Side-chain swaps in an antibody Fv directed at Ras guanine nucleotide exchange factor C

The starting design was an antibody Fv set against a largely helical face of the N-terminal Ras-GEF domain of Ras guanine nucleotide exchange factor C from Dictyostelium discoideum. Every structure and binding effect described here was computed, not measured.

Target: GNPQIMGGSLPQLVDKLTHHNISDPNFRDVFLLTFRAFTTPCNLFDLLVETFQRQKHLKNGRVVNVITSWVVHHFYDFEKDKLSDFTQDPNHNPQLLSEKLEQFIYSEDHQSVSQIKLQYF

Starting design: VH: EVQLVQSGAEVKKPGSSVKVSCKASGGTFSNQILSWVRQAPGQGLEWMGVIVLLFEALNYAQKFQGRVTITADESTSTAYMELSSLRSEDTAVYYCARAAASPRSRSLDYWGQGTLVTVSS VL: NFMLTQPHSVSESPGKTVTISCTRSSGSIRKEFVQWYQQRPGSAPTTVIYEDSKRPSGVPDRFSGSIDSSSNSASLTISGLKTEDEADYYCQSYDDSIPGDVFGGGTKLTVL

The predicted pose of the binder on its target:
């Protein structure tokens, strides 16, 4: 089943995480340390992409900053596990997450995602 | 140096509710991940749920969904677990435990002393 | 959803070595880290192994953890057994399909 959303919805937390008026890097850093207790990397990434599309006109870069920090400080979510390559586990899929990130990078203009590209590649 | 001190033992009637407190000292309360685990007499450890305190983000075990409510009060550095519609099989020692703030580790590195809840008619 | 299966009890003499197994029922044991907890009678559990094989400060090096992919299991090994090691031992891992923590059923270690 889907991860439980308590104390506020996960989309609301993601909105706070990416709100252009918030300048609290501790909030982002703690979120990236702890989110796996209440959601999954793929679910979080999908919400971040959705938020990026909704906020694209604002040109604030907040979603890109979150993804960049995720790639820089928590790269293990994007690494293929060699044991996972030998089993099909639908509940843990670093290959799917890395494919989602790459699709996002290639679907957006270079300037919008340049920082992510620099850190990932 | 994190210490978790829980409320005292309780005797409850079937159908009632119990609310167990867990006061944290040492470290920053809001950065903590607190899990609740119970142990029926002569039985093993059973995970009930978790709260990421900074976000009040919750995840409950399916078995307890609808009967368990986990909350926290930052001003008193205290987390609470409330279990409703008590039955005799809910007789157990209830523990709070701090989960490590590492994103890939679910280690419960500090445990409260436990709270015995006895449900009897 | 997966389960972690431990033997109900093990026993061994002081000074000897014991190994307690923890077998994962589905999905790879290597997918998520395995922790081990010691619970002495009347006390709360304490961590003896985290992240498969690491010891917290204060845990003696005679406690070791390992992973065996071929049997899809984790193991806690205690060498140089002491009477104070008599306790219940639980393995624990994470199940991201829940999501949530999963404990093994526990193993009672008797030191005779």
């Amino acid at each position: 089943g889907n991860p439980q959303i308590m104390g506020g919805s996960l989309p609301q937390l993601v909105d706070k995480l990416t709100h252009h008026n918030i300048s609290d890097p501790n909030f982002r850093d703690v979120f990236l340390l702890t989110f796996r207790a209440f959601t999954t990397p793929c679910n979080l990434f999908d919400l971040l992409v959705e938020t990026f599309q909704r906020q694209k006109h604002l040109k604030n870069g907040r979603v890109v900053n979150v993804i960049t920090s995720w790639v820089v400080h928590h790269f293990y979510d994007f690494e293929k596990d060699k044991l996972s390559d030998f089993t099909q586990d639908p509940n843990h899929n670093p290959q799917l997450l890395s494919e989602k990130l790459e699709q996002f990078i290639y679907s957006e203009d270079h300037q919008s995602v340049s920082q992510i590209k620099l850190q990932y590649f | 140096e994190v210490q978790l001190v829980q409320s005292g033992a309780e005797v409850k009637k079937p159908g009632s509710s119990v609310k167990v407190s867990c006061k944290a000292s040492g470290g920053t309360f809001s950065n903590q991940i607190l899990s609740w685990v119970r142990q029926a007499p002569g039985q093993g450890l059973e995970w009930m749920g978790v709260i990421v305190l900074l976000f009040e983000a919750l995840n409950y075990a399916q078995k307890f969904q609808g009967r368990v409510t986990i909350t926290a009060d930052e001003s008193t550095s205290t987390a609470y677990m409330e279990l409703s519609s008590l039955r005799s099989e809910d007789t157990a020692v209830y523990y709070c435990a701090r989960a490590a703030a590492s994103p890939r580790s679910r280690s419960l590195d500090y445990w409260g002393q436990g709270t015995l809840v006895t449900v009897s008619s | 959803n997966f389960m972690l299966t431990q033997p109900h009890s093990v026993s061994e003499s002081p000074g000897k070595t014991v190994t307690i197994s923890c077998t994962r029922s589905s999905g790879s044991i290597r997918k998520e880290f395995v922790q081990w907890y010691q619970q002495r009678p009347g006390s709360a559990p304490t961590t003896v192994i985290y992240e498969d094989s690491k010891r917290p400060s204060g845990v003696p090096d005679r406690f070791s953890g390992s992973i065996d992919s071929s049997s899809n299991s984790a193991s806690l090994t205690i060498s140089g057994l002491k009477t104070e090691d008599e306790a219940d031992y639980y393995c624990q891992s994470y199940d991201d399909s829940i999501p949530g923590d999963v404990f093994g059923g526990g193993t009672k270690l008797t030191v005779l």

Binder residues are marked HC (heavy chain) or LC (light chain) and numbered sequentially along each chain; unmarked residues belong to the target. In the starting model, CDR-H2 lay across a hydrophobic patch, with HC Val52 against Thr34 and Phe38, HC Leu54 against Val30, and HC Phe55 among Leu13, Phe27, Val30 and Phe31. HC Asn59 and LC Tyr94 hydrogen-bonded to the backbones of Ala37 and Arg36, respectively. In CDR-H3, HC Pro103 and HC Arg104 rested on Tyr76, while LC Lys31 formed a salt bridge with Asp89. Each mutant was built from, and compared with, the best design up to that point, termed the baseline.

1. The HC Leu58→Asp mutant outperformed the starting design in predicted binding. This CDR-H2 position lay against Met6 both before and after the swap, while HC Tyr60 left Met6 and LC Pro99 gained contact with Thr39. A carboxylate may suit a partly exposed site better than leucine, although the contacts offered no clear explanation. The swap was carried forward.

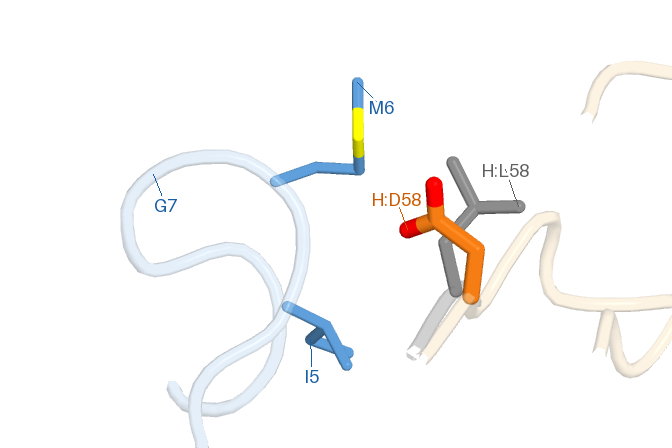
HC Leu58→Asp beside Ile5, Met6 and Gly7, with the old side chain in gray, the new one in orange and target residues in blue. Each close-up shows one of several predicted models, with close polar atoms joined by dashes; the text follows the consensus of the predictions, so the two can differ.

2. Combining HC Val50→Leu, HC Asp58→Trp, HC Asn59→Ile and LC Asp96→His greatly weakened predicted affinity. No reliable bound arrangement emerged, so the new contacts were unknown. Isoleucine cannot reproduce the side-chain hydrogen bond from HC Asn59 to the Ala37 backbone, and the larger residues facing Ala37 and Met6 may have crowded the interface, but no single swap could be blamed.

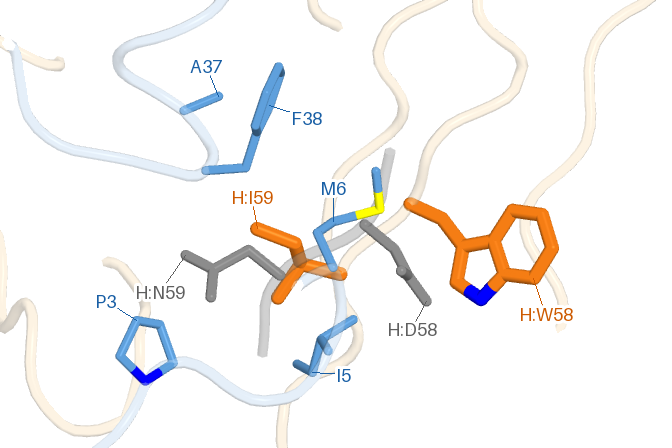
HC Asn59→Ile and HC Asp58→Trp near Pro3, Met6, Ala37 and Phe38.

3. In this binder, HC Phe55→Leu sharply reduced modelled binding. In the baseline, the aromatic ring spanned Leu13, Phe27, Val30, Phe31 and Phe38. Leucine kept the target's phenylalanines but lost Leu13 and Val30, and the Fv shifted. Hydrophobic character alone was apparently insufficient without the reach and flat face of the ring.

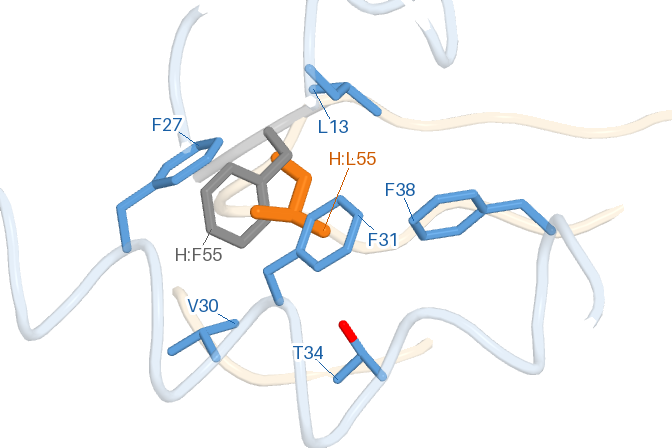
HC Phe55→Leu among Leu13, Phe27, Val30, Phe31 and Phe38.

4. With HC Leu54→Ile, HC Asp58→Arg, HC Pro103→Gln and LC Lys31→Tyr, binding was expected to be comparable to the baseline. HC Ile54 stayed on Val30, HC Arg58 added hydrogen bonds to the Gln4 and Met6 backbones, and HC Gln103 traded Arg36 and Tyr76 for Leu33, His73 and His74. LC Lys31 had no stable partner in this baseline, whereas the tyrosine reached Tyr76, Lys80, Leu83 and Ser84. The broader contact brought no net benefit, and the swaps were dropped.

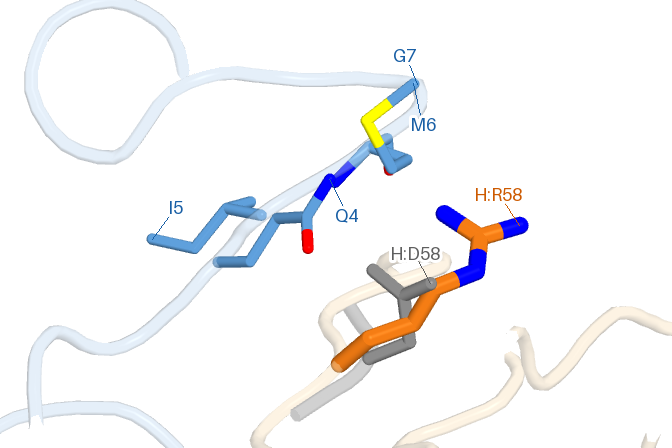
HC Asp58→Arg alongside Gln4, Ile5, Met6 and Gly7.

5. Predicted binding of the HC Glu56→Gly mutant paralleled the baseline. The CDR-H2 glutamate had only grazed Met6, and glycine did no more than brush Gly7. Although the Fv moved, bringing HC Asn31 onto Val30, the missing side chain seemed to have contributed little. The baseline was unchanged.

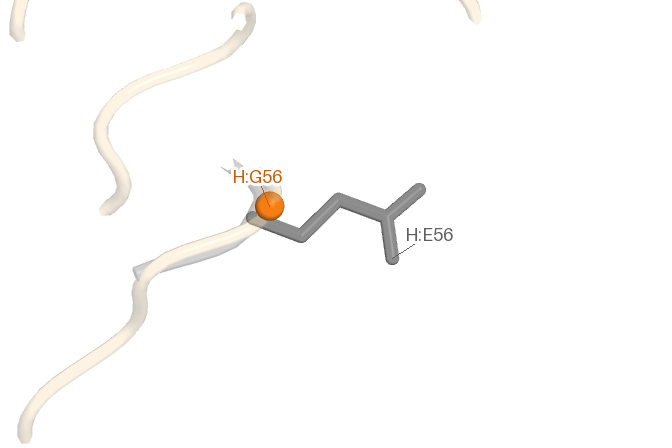
HC Glu56→Gly, with no target residue near enough to be shown.

6. The HC Ala101→Thr swap left computed affinity as it was. Both residues sat at the edge of contact with Leu33, so the added hydroxyl and methyl groups found no firm partner at this CDR-H3 site. A shift in the complex let the HC Pro103 backbone hydrogen-bond to Tyr76 without evident advantage, and alanine was retained.

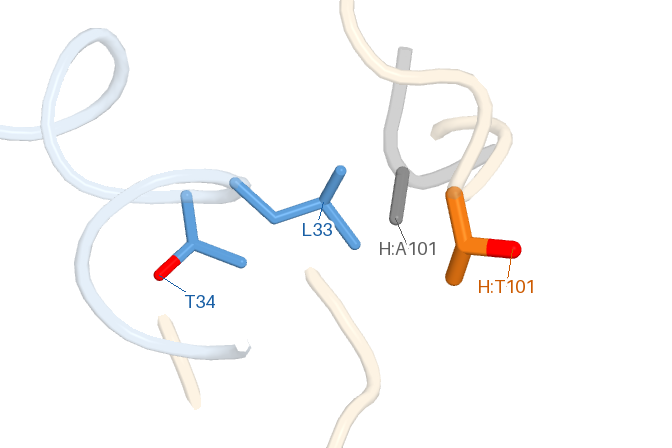
HC Ala101→Thr next to Leu33 and Thr34.

7. Together, HC Asp58→Ala, HC Arg106→Gln, LC Glu32→Ala and LC Asp96→Gly did not appreciably alter modelled binding. HC Ala58 gave up packing against Met6 and made a main-chain hydrogen bond with Gln4. The other swapped positions had marginal or no steady contact before and after. These charges therefore appeared dispensable as a group in this background, and the baseline stood.

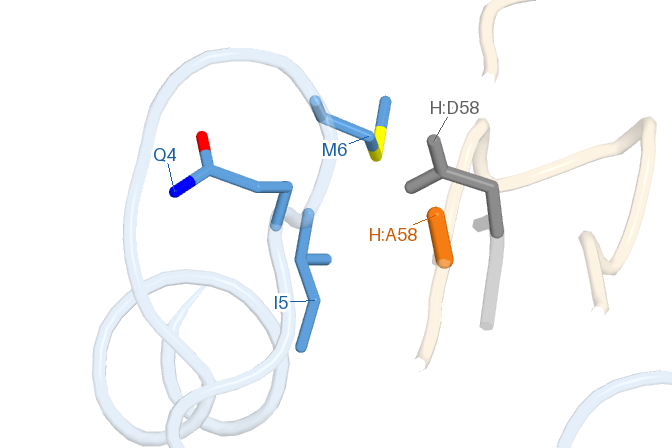
HC Asp58→Ala beside Gln4, Ile5 and Met6.

8. After HC Pro103→Tyr, binding was expected to remain much the same. Tyrosine preserved the proline's contacts with Arg36 and Tyr76 and added a hydrogen bond to Lys82 as the Fv repositioned. Surface hydrogen bonds compete with water, which may explain why this one yielded little. The swap was not kept.

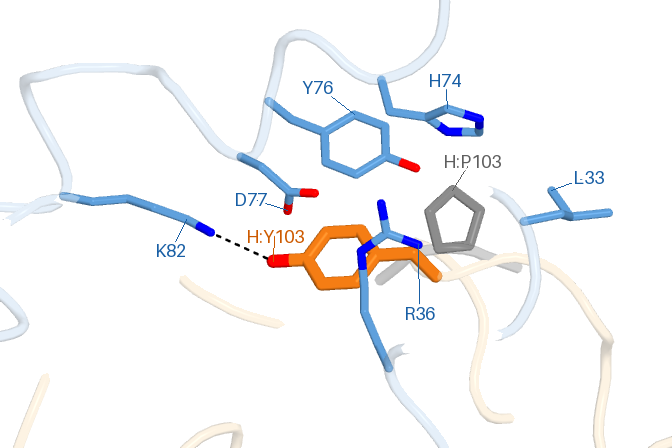
HC Pro103→Tyr with Arg36, Tyr76 and Lys82 among its neighbours.

9. The HC Phe55→Ile mutant fell far below the baseline in predicted binding. Like leucine, isoleucine touched Phe27, Phe31 and Phe38 but lost Leu13 and Val30, and the binder shifted. Branching the aliphatic chain differently offered no remedy, which strengthened the inference that this patch favored the size and shape of an aromatic ring.

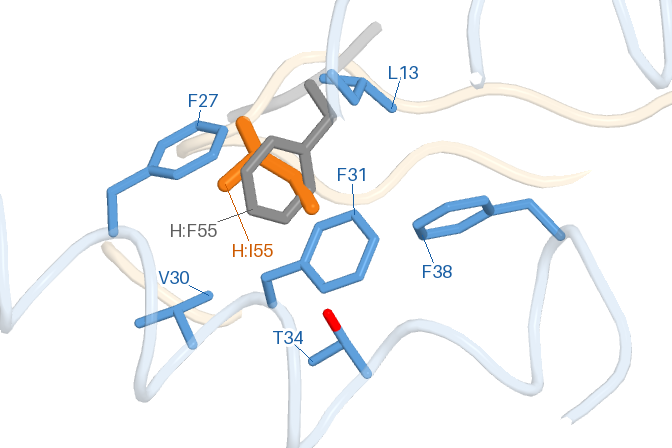
HC Phe55→Ile among Leu13, Phe27, Val30, Phe31 and Phe38.

10. The LC Lys31→Val swap slightly improved predicted affinity. Where the CDR-L1 lysine had lacked a steady partner, valine settled against Leu83. Neighbouring LC Glu32 gained a salt bridge with Lys80, and the HC Pro103 backbone hydrogen-bonded to Tyr76. A compact nonpolar residue plausibly matched Leu83 better than a flexible cation did. This mutant became the baseline.

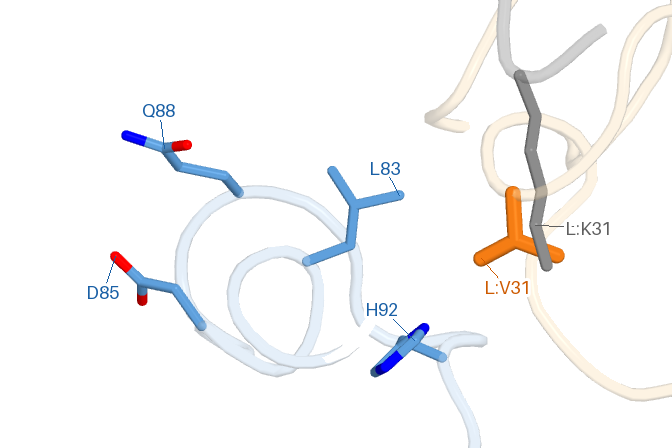
LC Lys31→Val near Leu83, Asp85, Gln88 and His92.

11. In this background, LC Pro99→His greatly reduced modelled binding. The CDR-L3 proline had rested on Thr39 and Thr40, whereas histidine spread over Pro3, Ala37, Phe38 and Thr39. The Fv moved, HC Val50 left Ala37, and HC Asn59 lost both its hydrogen bond to Ala37 and its contact with Phe38. The imidazole seemed to have displaced the heavy chain from this surface.

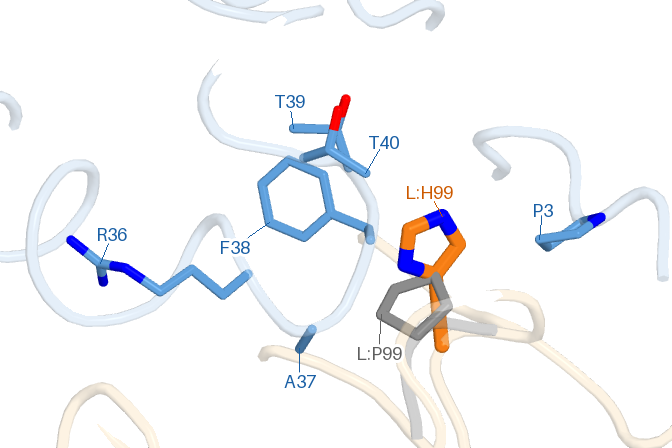
LC Pro99→His beside Pro3 and the segment from Arg36 to Thr40.

12. With HC Phe55→Leu, HC Glu56→Gly, LC Val31→Lys and LC Ser97→Asp, binding was expected to be poorer. HC Leu55 fell short of Leu13, and the HC Asn59 hydrogen bond to Ala37 and the LC Glu32 salt bridge disappeared. LC Lys31 exchanged Leu83 for Phe86, Asp89 and His92, and LC Asp97 newly hydrogen-bonded to His92. Those contacts may have softened the loss of the ring, though their effects were not isolated.

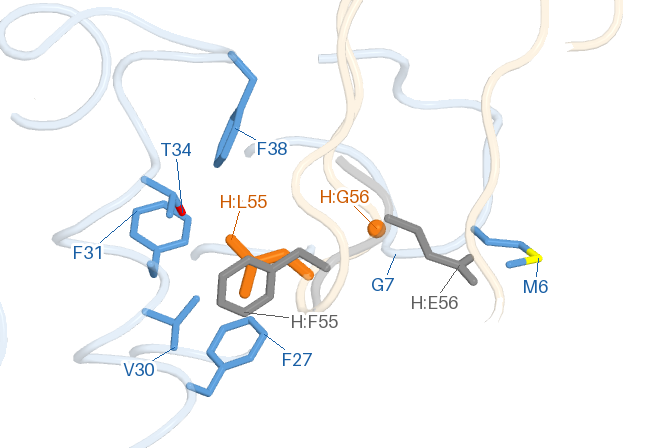
HC Phe55→Leu and HC Glu56→Gly near Met6, Gly7, Phe27, Val30, Phe31 and Phe38.

13. The LC Pro99→Val mutant roughly matched the baseline in computed binding. Valine kept Thr39 and exchanged Thr40 for Pro3 and Phe38. HC Val50 again left Ala37, but HC Asn59 held its hydrogen bond, suggesting that the smaller side chain avoided the intrusion made by histidine. Proline remained in place.

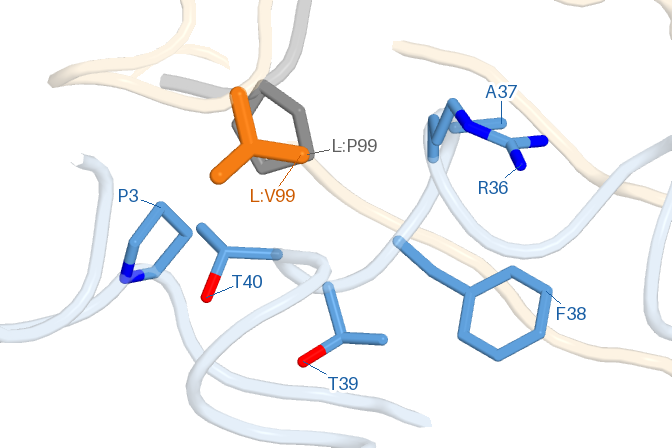
LC Pro99→Val beside Pro3 and the segment from Arg36 to Thr40.

14. Repeated alone on the baseline carrying LC Val31, HC Phe55→Leu severely weakened predicted affinity. Leucine retained Val30 this time but still missed Leu13, and both the HC Asn59 hydrogen bond to Ala37 and the salt bridge to Lys80 were lost. Every leucine or isoleucine mutant at this position lacked the Leu13 contact, pointing to incomplete filling of the patch as a shared cause.

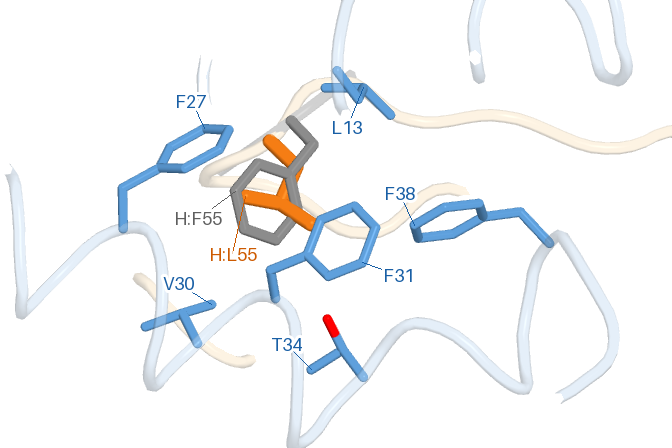
HC Phe55→Leu with Leu13, Phe27, Val30, Phe31, Thr34 and Phe38.

15. In this binder, LC Ser26→Tyr did not noticeably change modelled binding. The CDR-L1 serine had made no lasting contact, whereas tyrosine extended to Asp89 and Pro90. Elsewhere, the HC Pro103 backbone lost its hydrogen bond to Tyr76. Extra packing at this peripheral site appeared to be worth little, and the swap was set aside.

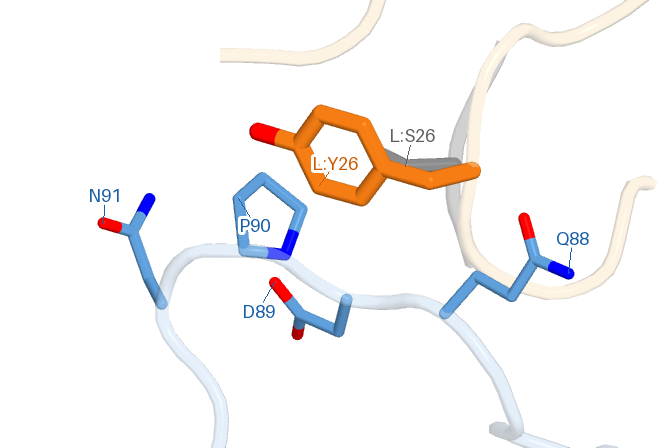
LC Ser26→Tyr near Gln88, Asp89, Pro90 and Asn91, with the previous binder superimposed on the new pose.

16. When HC Phe55→Val, HC Asn59→Leu, HC Arg106→Leu and LC Pro99→Thr were made together, binding was expected to be far poorer. The Fv could not be placed on the target with any certainty. The swaps removed both the ring in the hydrophobic patch and the amide that bonded to Ala37, a plausible cause, although the changes facing Ala37, Thr39 and Thr40 from the CDR3 loops may also have contributed.

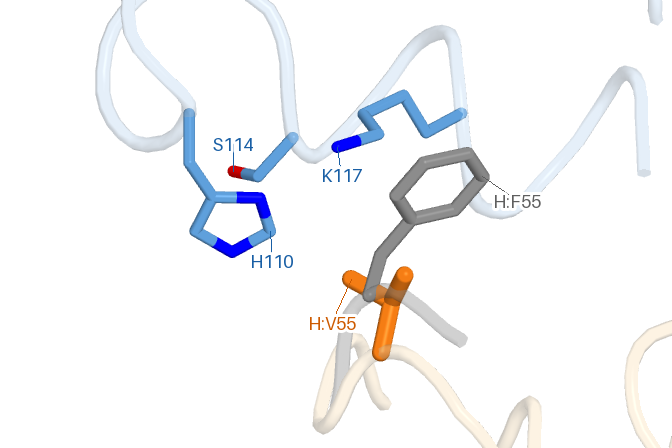
HC Phe55→Val near His110, Ser114 and Lys117, with the previous binder superimposed on the new pose.

17. The HC Arg104→Asp mutant underperformed the baseline in predicted binding by a wide margin. Aspartate still lay against Tyr76, but the Fv shifted, breaking the hydrogen bonds from HC Asn59 to Ala37 and from HC Pro103 to Tyr76, along with the salt bridge to Lys80. Arginine's length or positive charge may have helped to orient the binder; this swap could not distinguish the two.

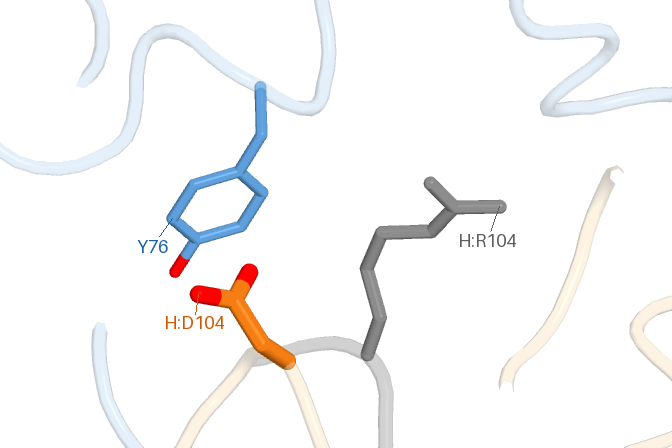
HC Arg104→Asp beside Tyr76.

18. The combination of HC Phe55→Arg, HC Glu56→Gln, LC Arg30→Ile and LC Tyr94→Met greatly weakened computed affinity. It gave no dependable model of the complex. Burying arginine among the nonpolar residues around HC Phe55 would probably be costly, and methionine lacks the hydroxyl with which LC Tyr94 could bond to the Arg36 backbone. The other two positions had made little contact, but individual effects remained unresolved.

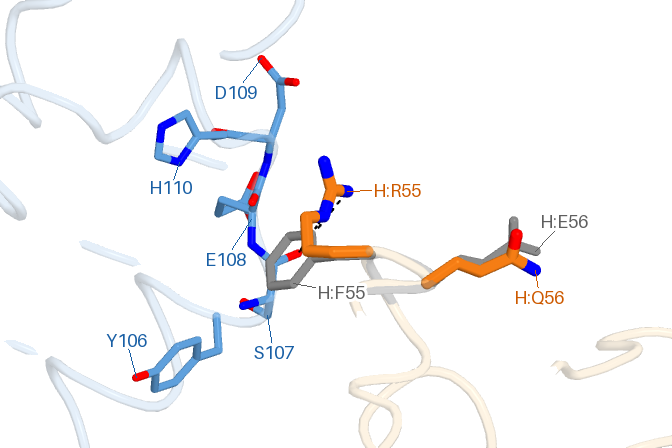
HC Phe55→Arg and HC Glu56→Gln near target residues Tyr106 to His110, with the previous binder superimposed on the new pose.

19. In this binder, HC Arg106→Gln, LC Tyr94→His, LC Asp96→Ser and LC Ser97→Asp together boosted predicted binding. LC His94 preserved the hydrogen bond to the Arg36 backbone without the tyrosine's packing, and HC Gln106 touched Ala37 more lightly than arginine had. LC Ser96 remained marginal near Thr40 and Lys80, and LC Asp97 just reached Thr40. As the Fv shifted, LC Pro99 exchanged Thr40 for Phe38. These contacts did not readily explain the gain, which belonged to the set as a whole, and all four swaps were kept.

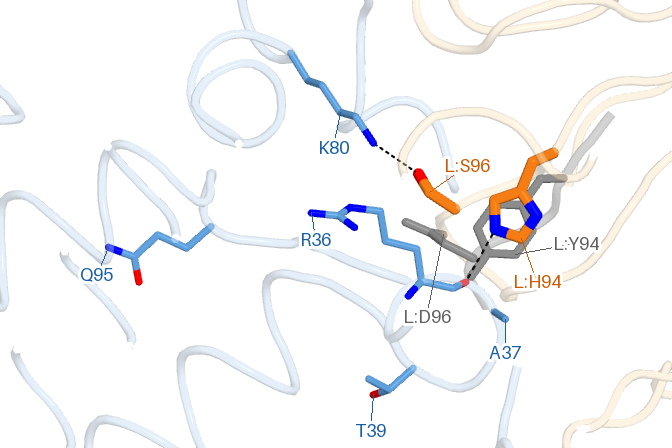
LC Tyr94→His and LC Asp96→Ser near Arg36, Ala37, Thr39, Lys80 and Gln95.

Mutant 19 was the best design overall, with a confidently modelled interface and predicted binding far better than that of the starting design. It carried HC Leu58→Asp, HC Arg106→Gln, LC Lys31→Val, LC Tyr94→His, LC Asp96→Ser and LC Ser97→Asp.

Final design: VH: EVQLVQSGAEVKKPGSSVKVSCKASGGTFSNQILSWVRQAPGQGLEWMGVIVLLFEADNYAQKFQGRVTITADESTSTAYMELSSLRSEDTAVYYCARAAASPRSQSLDYWGQGTLVTVSS VL: NFMLTQPHSVSESPGKTVTISCTRSSGSIRVEFVQWYQQRPGSAPTTVIYEDSKRPSGVPDRFSGSIDSSSNSASLTISGLKTEDEADYYCQSHDSDIPGDVFGGGTKLTVL

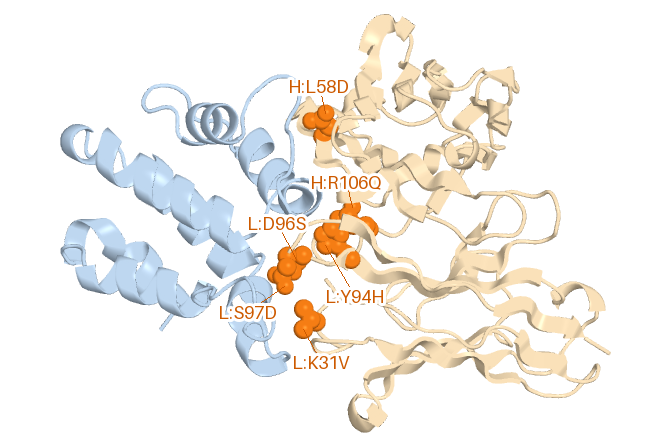
The whole final complex, with the target in pale blue, the binder in pale orange and side chains that differ from the start as orange spheres.

Above all, the predictions favored an aromatic anchor, HC Phe55, in the patch formed by Leu13, Phe27, Val30, Phe31 and Phe38, flanked by nonpolar CDR-H2 residues. They also favored hydrogen-bonding side chains facing the Arg36 and Ala37 backbones, supplied by HC Asn59 and by tyrosine or histidine at LC position 94, together with HC Arg104 against Tyr76. At the margins, aspartate was preferred to leucine at HC position 58, and valine slightly to lysine at LC position 31, near Lys80 and Leu83. The swaps at HC position 106 and LC positions 94, 96 and 97 were supported only as a group.

The predictions argued against replacing the anchor ring with an aliphatic or charged side chain, placing aspartate at HC position 104, or introducing histidine at LC position 99, where compact proline or valine fitted. Added peripheral contacts often left predicted binding unchanged, and the favored designs were those that kept the hydrophobic patch filled and the hydrogen bonds to Arg36 and Ala37 intact.